Student: An arginine on one helix of the target sits among aromatic and acidic antibody side chains. The target is a DUF4219 domain-containing protein from Puccinia striiformis, and the binder is an Fv, numbered sequentially along each chain.

Target: MADYEAQTGKTNIPLLMETNFLQWSLRMLAYLRHLALSKYVLEPPLLGLAGAAAAAVATKHAEVVHILMNHIHETVFKTVVTPDIAEDPHAIWESIQSRFASASVNNKGRVWLRFM

Starting design: VH: EVKLHQSGAELVNPGASVKISCKAPGYTFTFSFMEWVKQRPGHGLEWIGEILPGIGLTNYNEKFKDKATFTADTSSNTAYMQLSSLTSDDSAVYYCAKDSFKYWGQGTTVTVSS VL: DIELTQSPSSMYASLGERVTITCKASQDIEVFVNWFQQKPGKSPKTLIYHAFNLADGVPSRFSGSGSGQDYSLIISSLEFEDMGIYYCLQRFGRIYTFGGGTKLELK

The two are predicted to dock like this:
């Protein structure tokens, strides 16, 4: 907790666990937005790029994936990150949303996921 | 279809404040950014800033940080923008927008009287 | 702040004409460009996101192209309903900025 707060500075983001999904999601979005990276989780990946543009996007994808993976508790990690999506920050984000979308709720993030 | 509904037109005196509302469907309000945009007649569009309603996080365009204040009420799915110390330069149509500008409110015309 | 220079600021075109509107960024914006259409008295309407992707319900005569700093909106065959003002927007940086607009009028 203290180490990554000192490294990141602004937002205290716990490791994702079964019990903190809503707060984790909001704090992660705030953090990524501060870094101008929230678009890589909220929007489908940019496909069909080549050359320097593709390399630049791949770098941003790797950066966001690194941030996400460093904030997922080991007990949850294998349920949301699989080899086929491990390089796609949007797919990882959607996997996390889908994993925690099973509960009936009013205006929670899980309801938001079901309508998207 | 997502519909954003803004409060009605305002005619206000110089130096006063005005508060514009924008109501969104509840299923997206709390967990995505609400954007605010200014359009003066003949001057195009300017991004004012945004709020993440679930935690009250705001990001302002530096031009507007002393002019605009964002708040949100998640119980009513309504975002607010307050404009302070109004001058004729603040006469404009103000829009809210959501989901990376995919959805736009109908606009709120603010007219600062001379 | 990332500046967007939109060209032309206004133009006249004939029905059926191919129309191209350009948007040049002060730096590489990695295809994070939206295009909007605004008709008189109406809110902006999203035409294109991610530089190339047509929004739902937008006619196929609209398309987007570009990379890096240089982006274009193309109308392949102009229709009466396409009159209005067109804007680009960059969403690459923390601070979002719009182009100055292009007013499109019937010749």
């Amino acid at each position: 907790m203290a180490d990554y707060e000192a490294q990141t500075g602004k937002t205290n983001i716990p490791l994702l666990m079964e019990t903190n999904f809503l707060q984790w999601s909001l704090r992660m979005l705030a953090y990524l937005r501060h870094l101008a990276l929230s678009k890589y989780v909220l929007e489908p990946p940019l496909l069909g790029l080549a050359g320097a543009a593709a390399a630049a996007v791949a770098t941003k994808h790797a950066e966001v994936v690194h941030i996400l993976m460093n904030h997922i508790h080991e007990t949850v990690f294998k349920t949301v990150v699989t080899p086929d999506i491990a390089e796609d920050p949007h797919a990882i984000w959607e996997s996390i949303q889908s994993r925690f979308a099973s509960a009936s709720v009013n205006n929670k993030g899980r309801v938001w996921l079901r309508f998207m | 279809e997502v519909k954003l509904h803004q409060s009605g037109a305002e005619l206000v005196n110089p130096g006063a404040s005005v508060k514009i509302s924008c109501k969104a469907p509840g299923y997206t309000f709390t967990f995505s950014f609400m954007e605010w945009v200014k359009q003066r007649p003949g001057h195009g569009l300017e991004w004012i800033g945004e709020i993440l309603p679930g935690i009250g996080l705001t990001n302002y365009n530096e031009k507007f940080k002393d002019k605009a204040t964002f708040t949100a009420d998640t119980s009513s799915n309504t975002a607010y923008m307050q404009l302070s110390s109004l001058t004729s330069d603040d006469s404009a149509v103000y829009y809210c927008a959501k989901d990376s500008f995919k959805y736009w409110g109908q606009g709120t015309t603010v007219t600062v009287s001379s | 702040d990332i500046e967007l220079t939109q060209s032309p600021s206004s133009m006249y075109a004939s029905l059926g004409e191919r129309v191209t509107i350009t948007c040049k960024a002060s730096q590489d914006i990695e295809v994070f460009v939206n295009w909007f259409q605004q008709k008189p008295g109406k809110s902006p309407k999203t035409l294109i996101y991610h530089a190339f992707n047509l929004a739902d319900g937008v006619p196929s005569r609209f398309s987007g192209s570009g990379s890096g700093q240089d982006y274009s909106l193309i109308i392949s065959s102009l229709e009466f309903e396409d009159m209005g003002i067109y804007y680009c927007l960059q969403r690459f940086g923390r601070i979002y900025t719009f182009g100055g607009g292009t007013k499109l009028e019937l010749k």

How is that arginine held?

Tutor: Target R33 forms a salt bridge with heavy E50, lies against heavy F33 and hydrogen bonds to light Y96. Elsewhere, the heavy chain covers target L22 and L26, and the light chain meets target K39, Y40, E43 and L46. These structures and all the outcomes are a model's predictions, plausible but unmeasured.

Student: With the starting design as the parent, what does heavy L52R + heavy L57E do?

Tutor: Computed binding goes down sharply. The leucines rest on target L26 and A30, and the mutant cannot be placed reliably. Charges probably suit this nonpolar patch poorly.

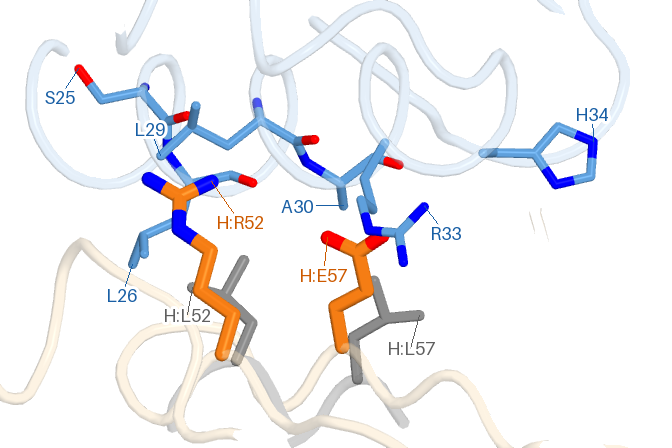
Heavy L52R + heavy L57E overlaid on the parent's pose near target L26 and A30, with old side chains gray, new ones orange and target residues blue. Dashes in these pictures mark polar contacts in a single prediction; a bond that most other predictions lack is treated as absent in the text.

Student: And heavy I55N + light R94Y?

Tutor: It is predicted to bind more weakly. Heavy N55 still touches target L26, though an amide may be a poorer partner for leucine. Light Y94 keeps the backbone hydrogen bond to target R33 but loses the bond to target H34's backbone. Neither substitution can be singled out.

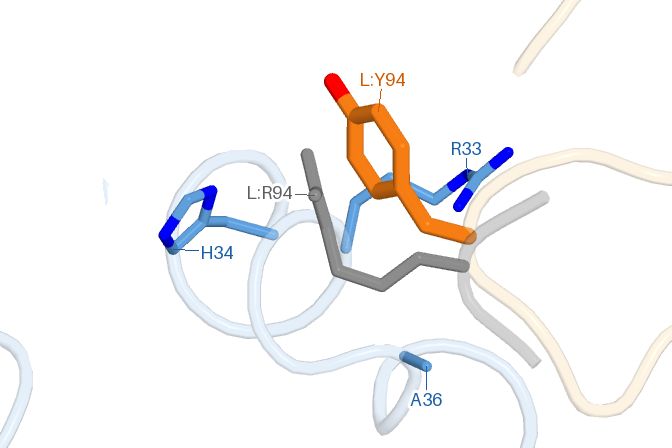
Light R94Y beside target R33, H34 and A36.

Student: What about heavy G26P + heavy L52I?

Tutor: A predicted loss. Heavy 52 moves from target L26 to A30, and heavy F33 picks up target L29, while heavy 26 has no steady contact either way. Isoleucine's branching may fit less well, or proline may strain its loop.

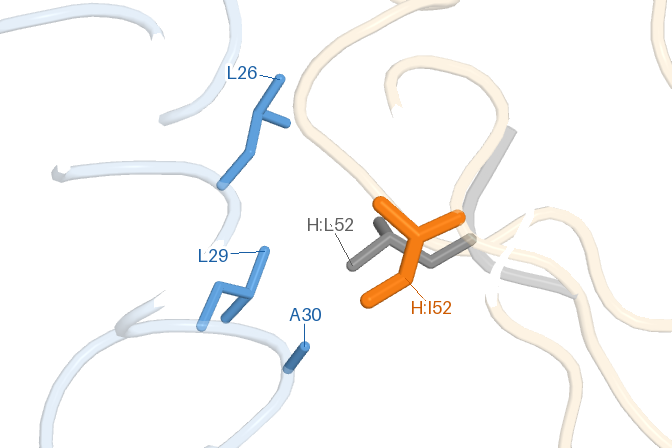
Heavy L52I with target L26, L29 and A30.

Student: How does heavy L52G + light R94Y fare?

Tutor: It is predicted to bind far worse, with no dependable pose. Glycine removes the side chain covering target L26, plausibly a greater cost than replacing the arginine beside target H34.

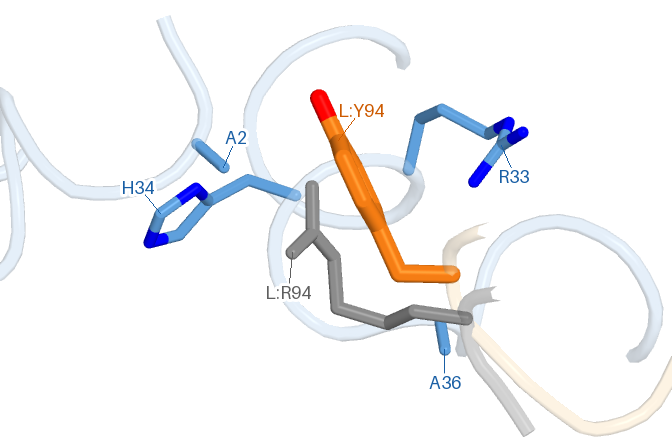
Light R94Y near target R33, H34 and A36.

Student: Heavy Y27R + heavy F33L?

Tutor: Computed binding goes down, and the mutant's placement is uncertain. In the parent, heavy Y27 only grazes target V111, whereas heavy F33 lies against target R33. Aromatic rings pair well with arginine, so losing that ring may matter.

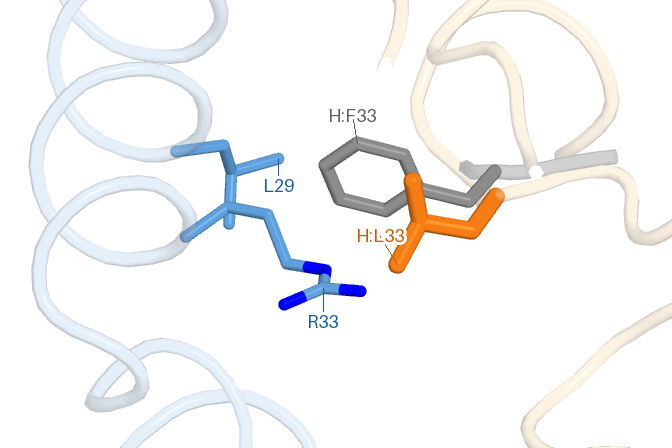
Heavy F33L overlaid on the parent's pose, with target L29 and R33.

Student: What happens with light F32E + light R94Y?

Tutor: Predicted binding is about the same. The pose shifts, and light 32 trades contact with target L46 for a hydrogen bond to target Y40. Light V31 also leaves target L46, and the bonds from light F92 to target K39 and light 94 to target H34 disappear. The new bond may offset these losses.

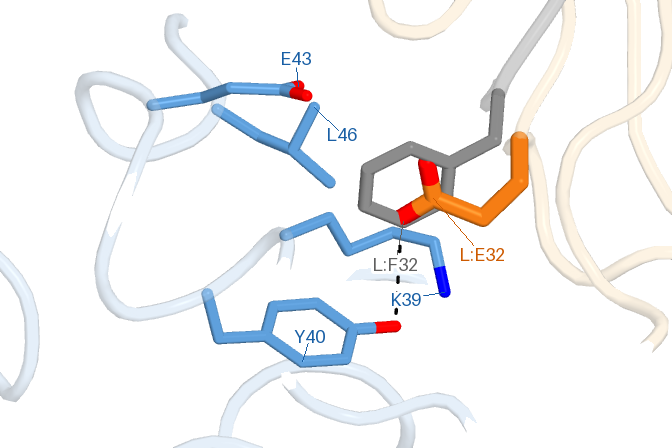
Light F32E among target K39, Y40, E43 and L46.

Student: And heavy F31W + light Y96R?

Tutor: This pair is predicted to destabilize the complex greatly, leaving no trustworthy pose. Light Y96 hydrogen bonds to target R33, which an arginine might repel. Tryptophan could also crowd the space heavy F31 fills beside target L22, L26 and K108.

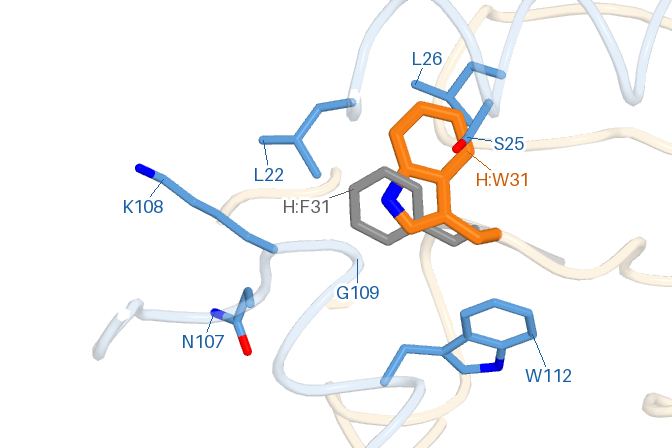
Heavy F31W overlaid on the parent's pose near target L22, L26 and K108.

Student: What comes of heavy E50N + light G93S?

Tutor: A large predicted loss, with no reliable placement. Neutral asparagine cannot replace heavy E50's salt bridge to target R33, a likely cause. Light G93 only brushes target R33 and A36, but serine there could alter the loop.

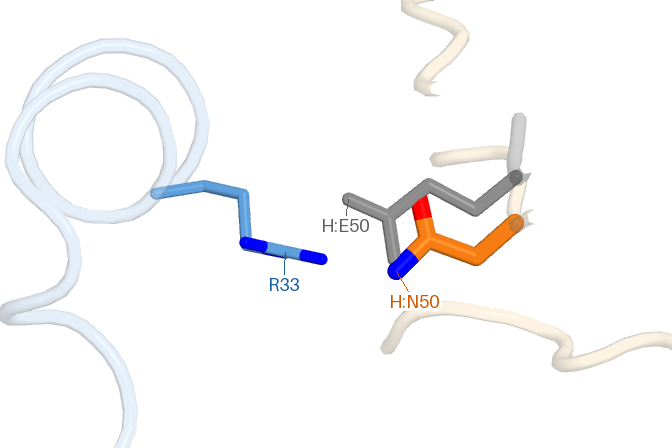
Heavy E50N beside target R33.

Student: Heavy F31T + light F32L?

Tutor: Computed binding hardly moves. Of their former partners, heavy 31 keeps only target L26 and light 32 only target K39, and light F92 loses its backbone bond to that lysine. The contacts don't explain why this costs so little.

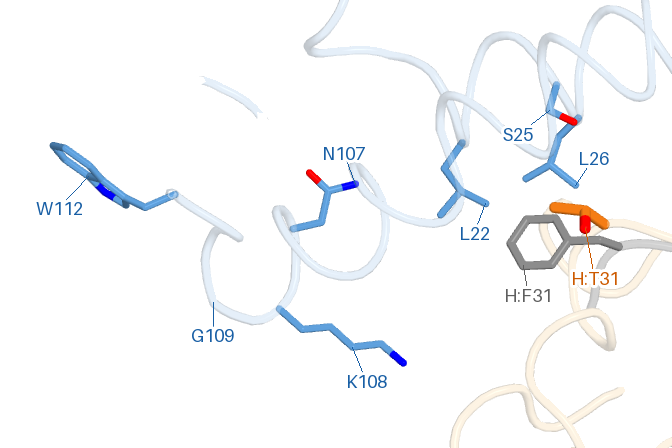
Heavy F31T with target L22, L26 and K108.

Student: How about heavy F33Y + heavy S100G?

Tutor: The mutant is predicted to bind worse. Heavy Y33 keeps target R33 and adds target L42, but heavy E50 no longer packs against that arginine. Glycine also removes heavy S100's hydrogen bond to target E43. Either loss could outweigh the added contact.

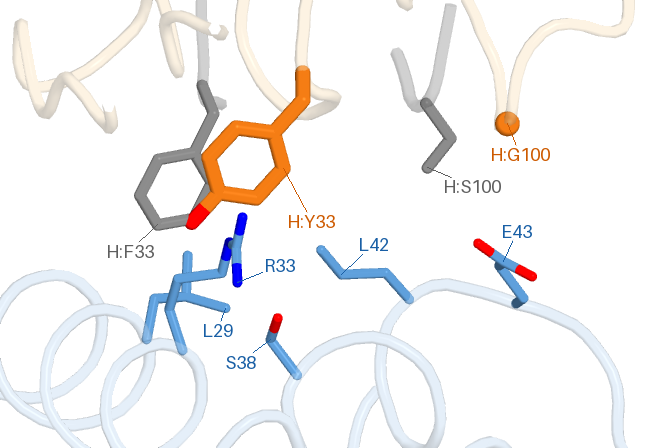
Heavy F33Y + heavy S100G with target R33, L42 and E43.

Student: What does heavy G54M + light H50Y do?

Tutor: It is predicted to destabilize the complex. Heavy M54 reaches target F21, and light Y50 still hydrogen bonds to target E43 but stops packing against it. As the pose shifts, heavy I55 gains target L29, heavy F31 leaves target L22 and L26, and heavy E50 loses its packing on target R33. The added bulk may be displacing useful contacts.

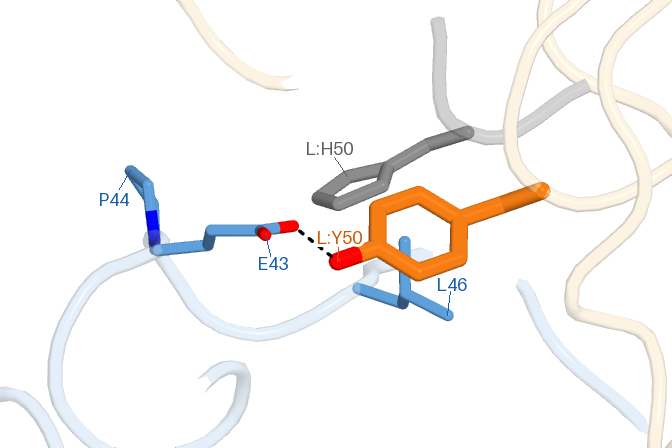
Light H50Y beside target E43, P44 and L46.

Student: And heavy Y27F + light R94F?

Tutor: Predicted binding is essentially unchanged. Heavy 27 gives up only a glancing contact. Light F94 leaves target H34 to lie against target R33, keeping its backbone bond there. That bond needs no particular side chain, which may explain the tolerance.

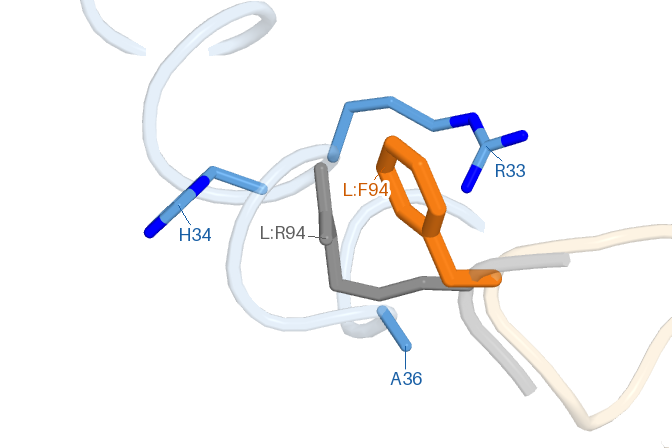
Light R94F with target R33, H34 and A36.

Student: Heavy L52Y + light F32W?

Tutor: This mutant is predicted to bind more tightly and replaces the starting design as the parent. Light W32 keeps target K39, Y40 and L46 and adds a hydrogen bond to target Y40, which phenylalanine's ring cannot donate. The pose shifts: heavy Y52 and L57 meet target L29, and light E30 meets target A56, while heavy F31 leaves target L22 and L26 and heavy E50 loses packing on target R33. Tryptophan is a plausible contributor, though its effect isn't isolated.

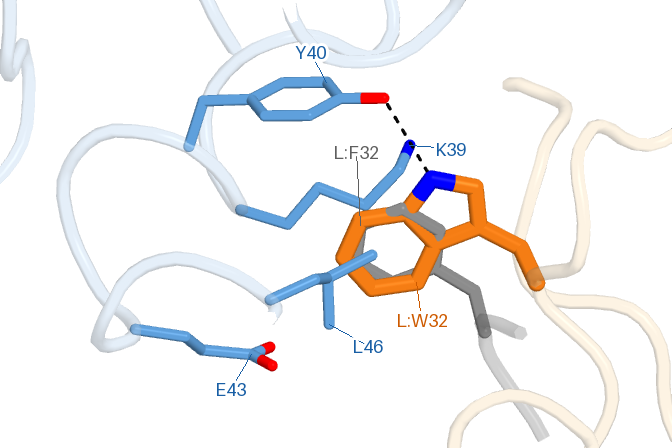
Light F32W among target K39, Y40, E43 and L46.

Student: On that parent, what about heavy F31G + light E30V?

Tutor: Computed binding stays about level, so the parent stands. The pose shifts, heavy 31 loses target N106, and light 30 keeps target A56 but gives up a salt bridge to target K60. Neither lost contact seems essential.

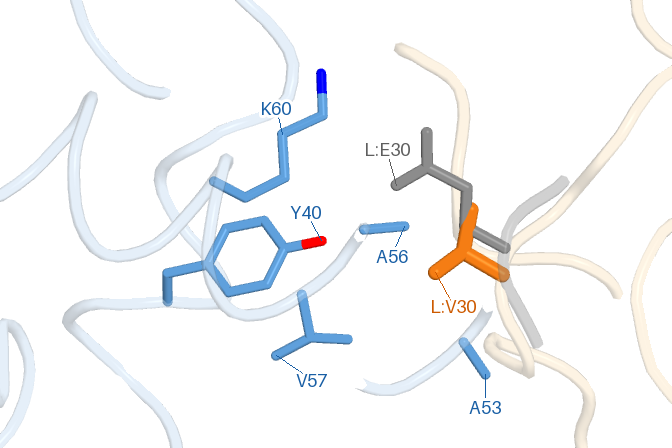
Light E30V near target A56 and K60.

Student: And heavy G26A + light W32F?

Tutor: It is predicted to bind more weakly. Going back to phenylalanine removes the hydrogen bond to target Y40 and the contact with target L46. Heavy 26 still has no steady contact, which points toward the tryptophan, although alanine could affect its own loop.

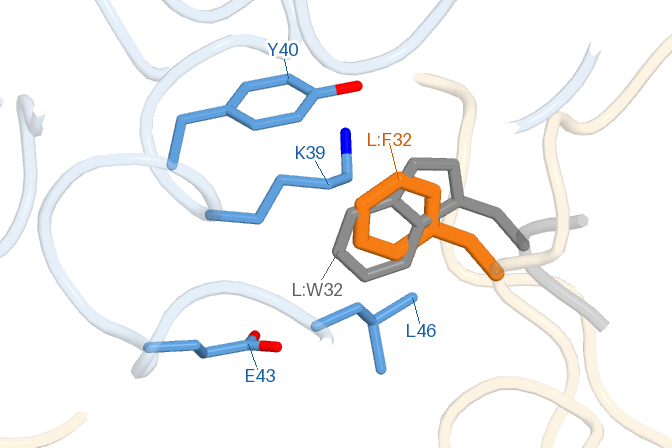
Light W32F with target K39, Y40 and L46.

Student: How does heavy Y27W + light W32I fare?

Tutor: Computed binding goes down steeply. The antibody takes a different pose, with heavy W27 on target L15 and light I32 on target I67, away from target K39, Y40 and L46. Isoleucine may fit the tryptophan's site poorly, or the larger ring at heavy 27 may favor another orientation.

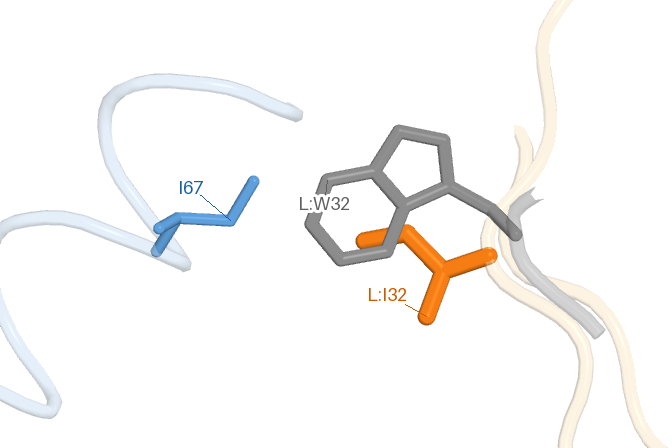
Light W32I near target I67, with the parent overlaid on the new pose.

Student: What happens with heavy F31M + heavy Y52L?

Tutor: A predicted gain, and this becomes the parent. The pose shifts, taking heavy 31 from target N106 to target F21, L22 and L26. The restored heavy L52 spans target L26 and L29, though heavy L57 leaves the latter. Heavy E50 again packs against target R33, light V31 meets target L46, and light R94 bonds to target H34's backbone. Flexible methionine may mold to the hydrophobic patch, but leucine could share the credit.

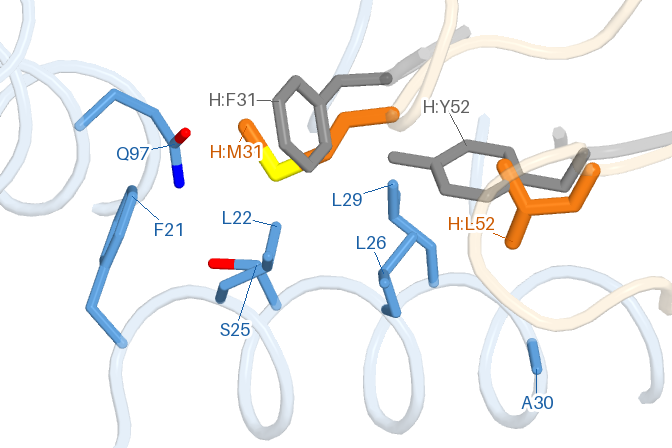
Heavy F31M + heavy Y52L near target F21, L22, L26 and L29, with the parent overlaid on the new pose.

Student: Light R91T + light F92Y?

Tutor: There is no clear predicted change, and the parent stays. Both positions keep their backbone bonds to target K39. Light 91 loses its salt bridge to target E43 and heavy E50 its packing on target R33, while light H50 gains target P44. The backbone may matter more here than the side chains.

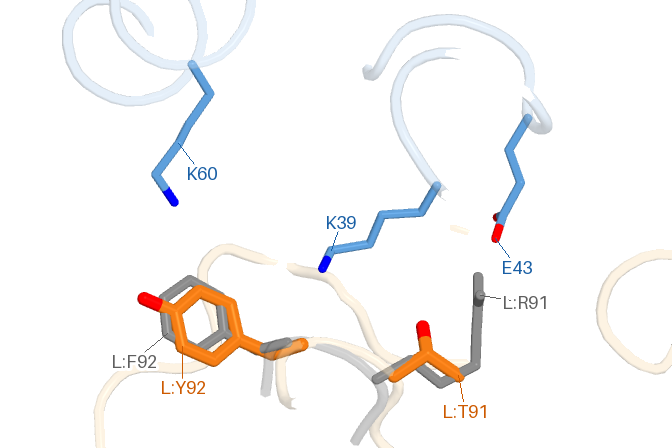
Light R91T + light F92Y with target K39, E43 and K60.

Student: Which design is best overall?

Tutor: The one carrying heavy F31M + light F32W, which has a confidently modelled interface and is predicted to bind far better than the start.

Final design: VH: EVKLHQSGAELVNPGASVKISCKAPGYTFTMSFMEWVKQRPGHGLEWIGEILPGIGLTNYNEKFKDKATFTADTSSNTAYMQLSSLTSDDSAVYYCAKDSFKYWGQGTTVTVSS VL: DIELTQSPSSMYASLGERVTITCKASQDIEVWVNWFQQKPGKSPKTLIYHAFNLADGVPSRFSGSGSGQDYSLIISSLEFEDMGIYYCLQRFGRIYTFGGGTKLELK

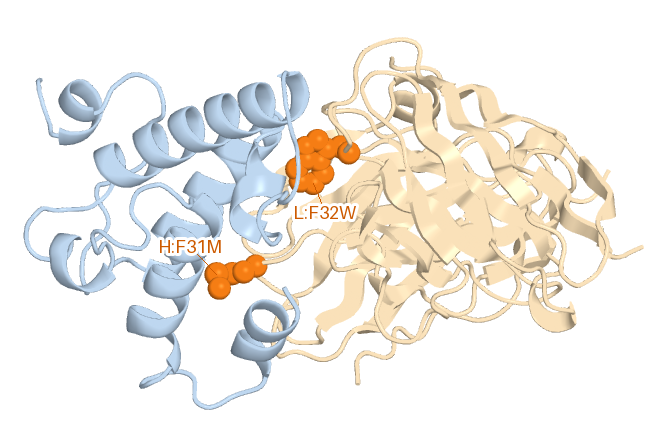
The final complex, target pale blue and binder pale orange, with heavy M31 and light W32 as orange spheres.

Student: So what does this target want from a binder?

Tutor: The predictions favor surrounding target R33 with an acid at heavy 50 and aromatic rings at heavy 33 and light 96. For the nonpolar face of target F21, L22, L26, L29 and A30, they favor methionine at heavy 31 and aliphatic side chains at heavy 52, 55 and 57. At light 32 they prefer tryptophan, which both covers target L46 and hydrogen bonds to target Y40. Heavy S100 and light H50 supply hydrogen bonds to target E43, while light 91, 92 and 94 bond through their backbones and appear more tolerant.

Since the substitutions come in pairs, the cautions are inferences: avoid charges or lost side chains over the nonpolar face, a missing acid or added positive charge beside target R33, and isoleucine at light 32.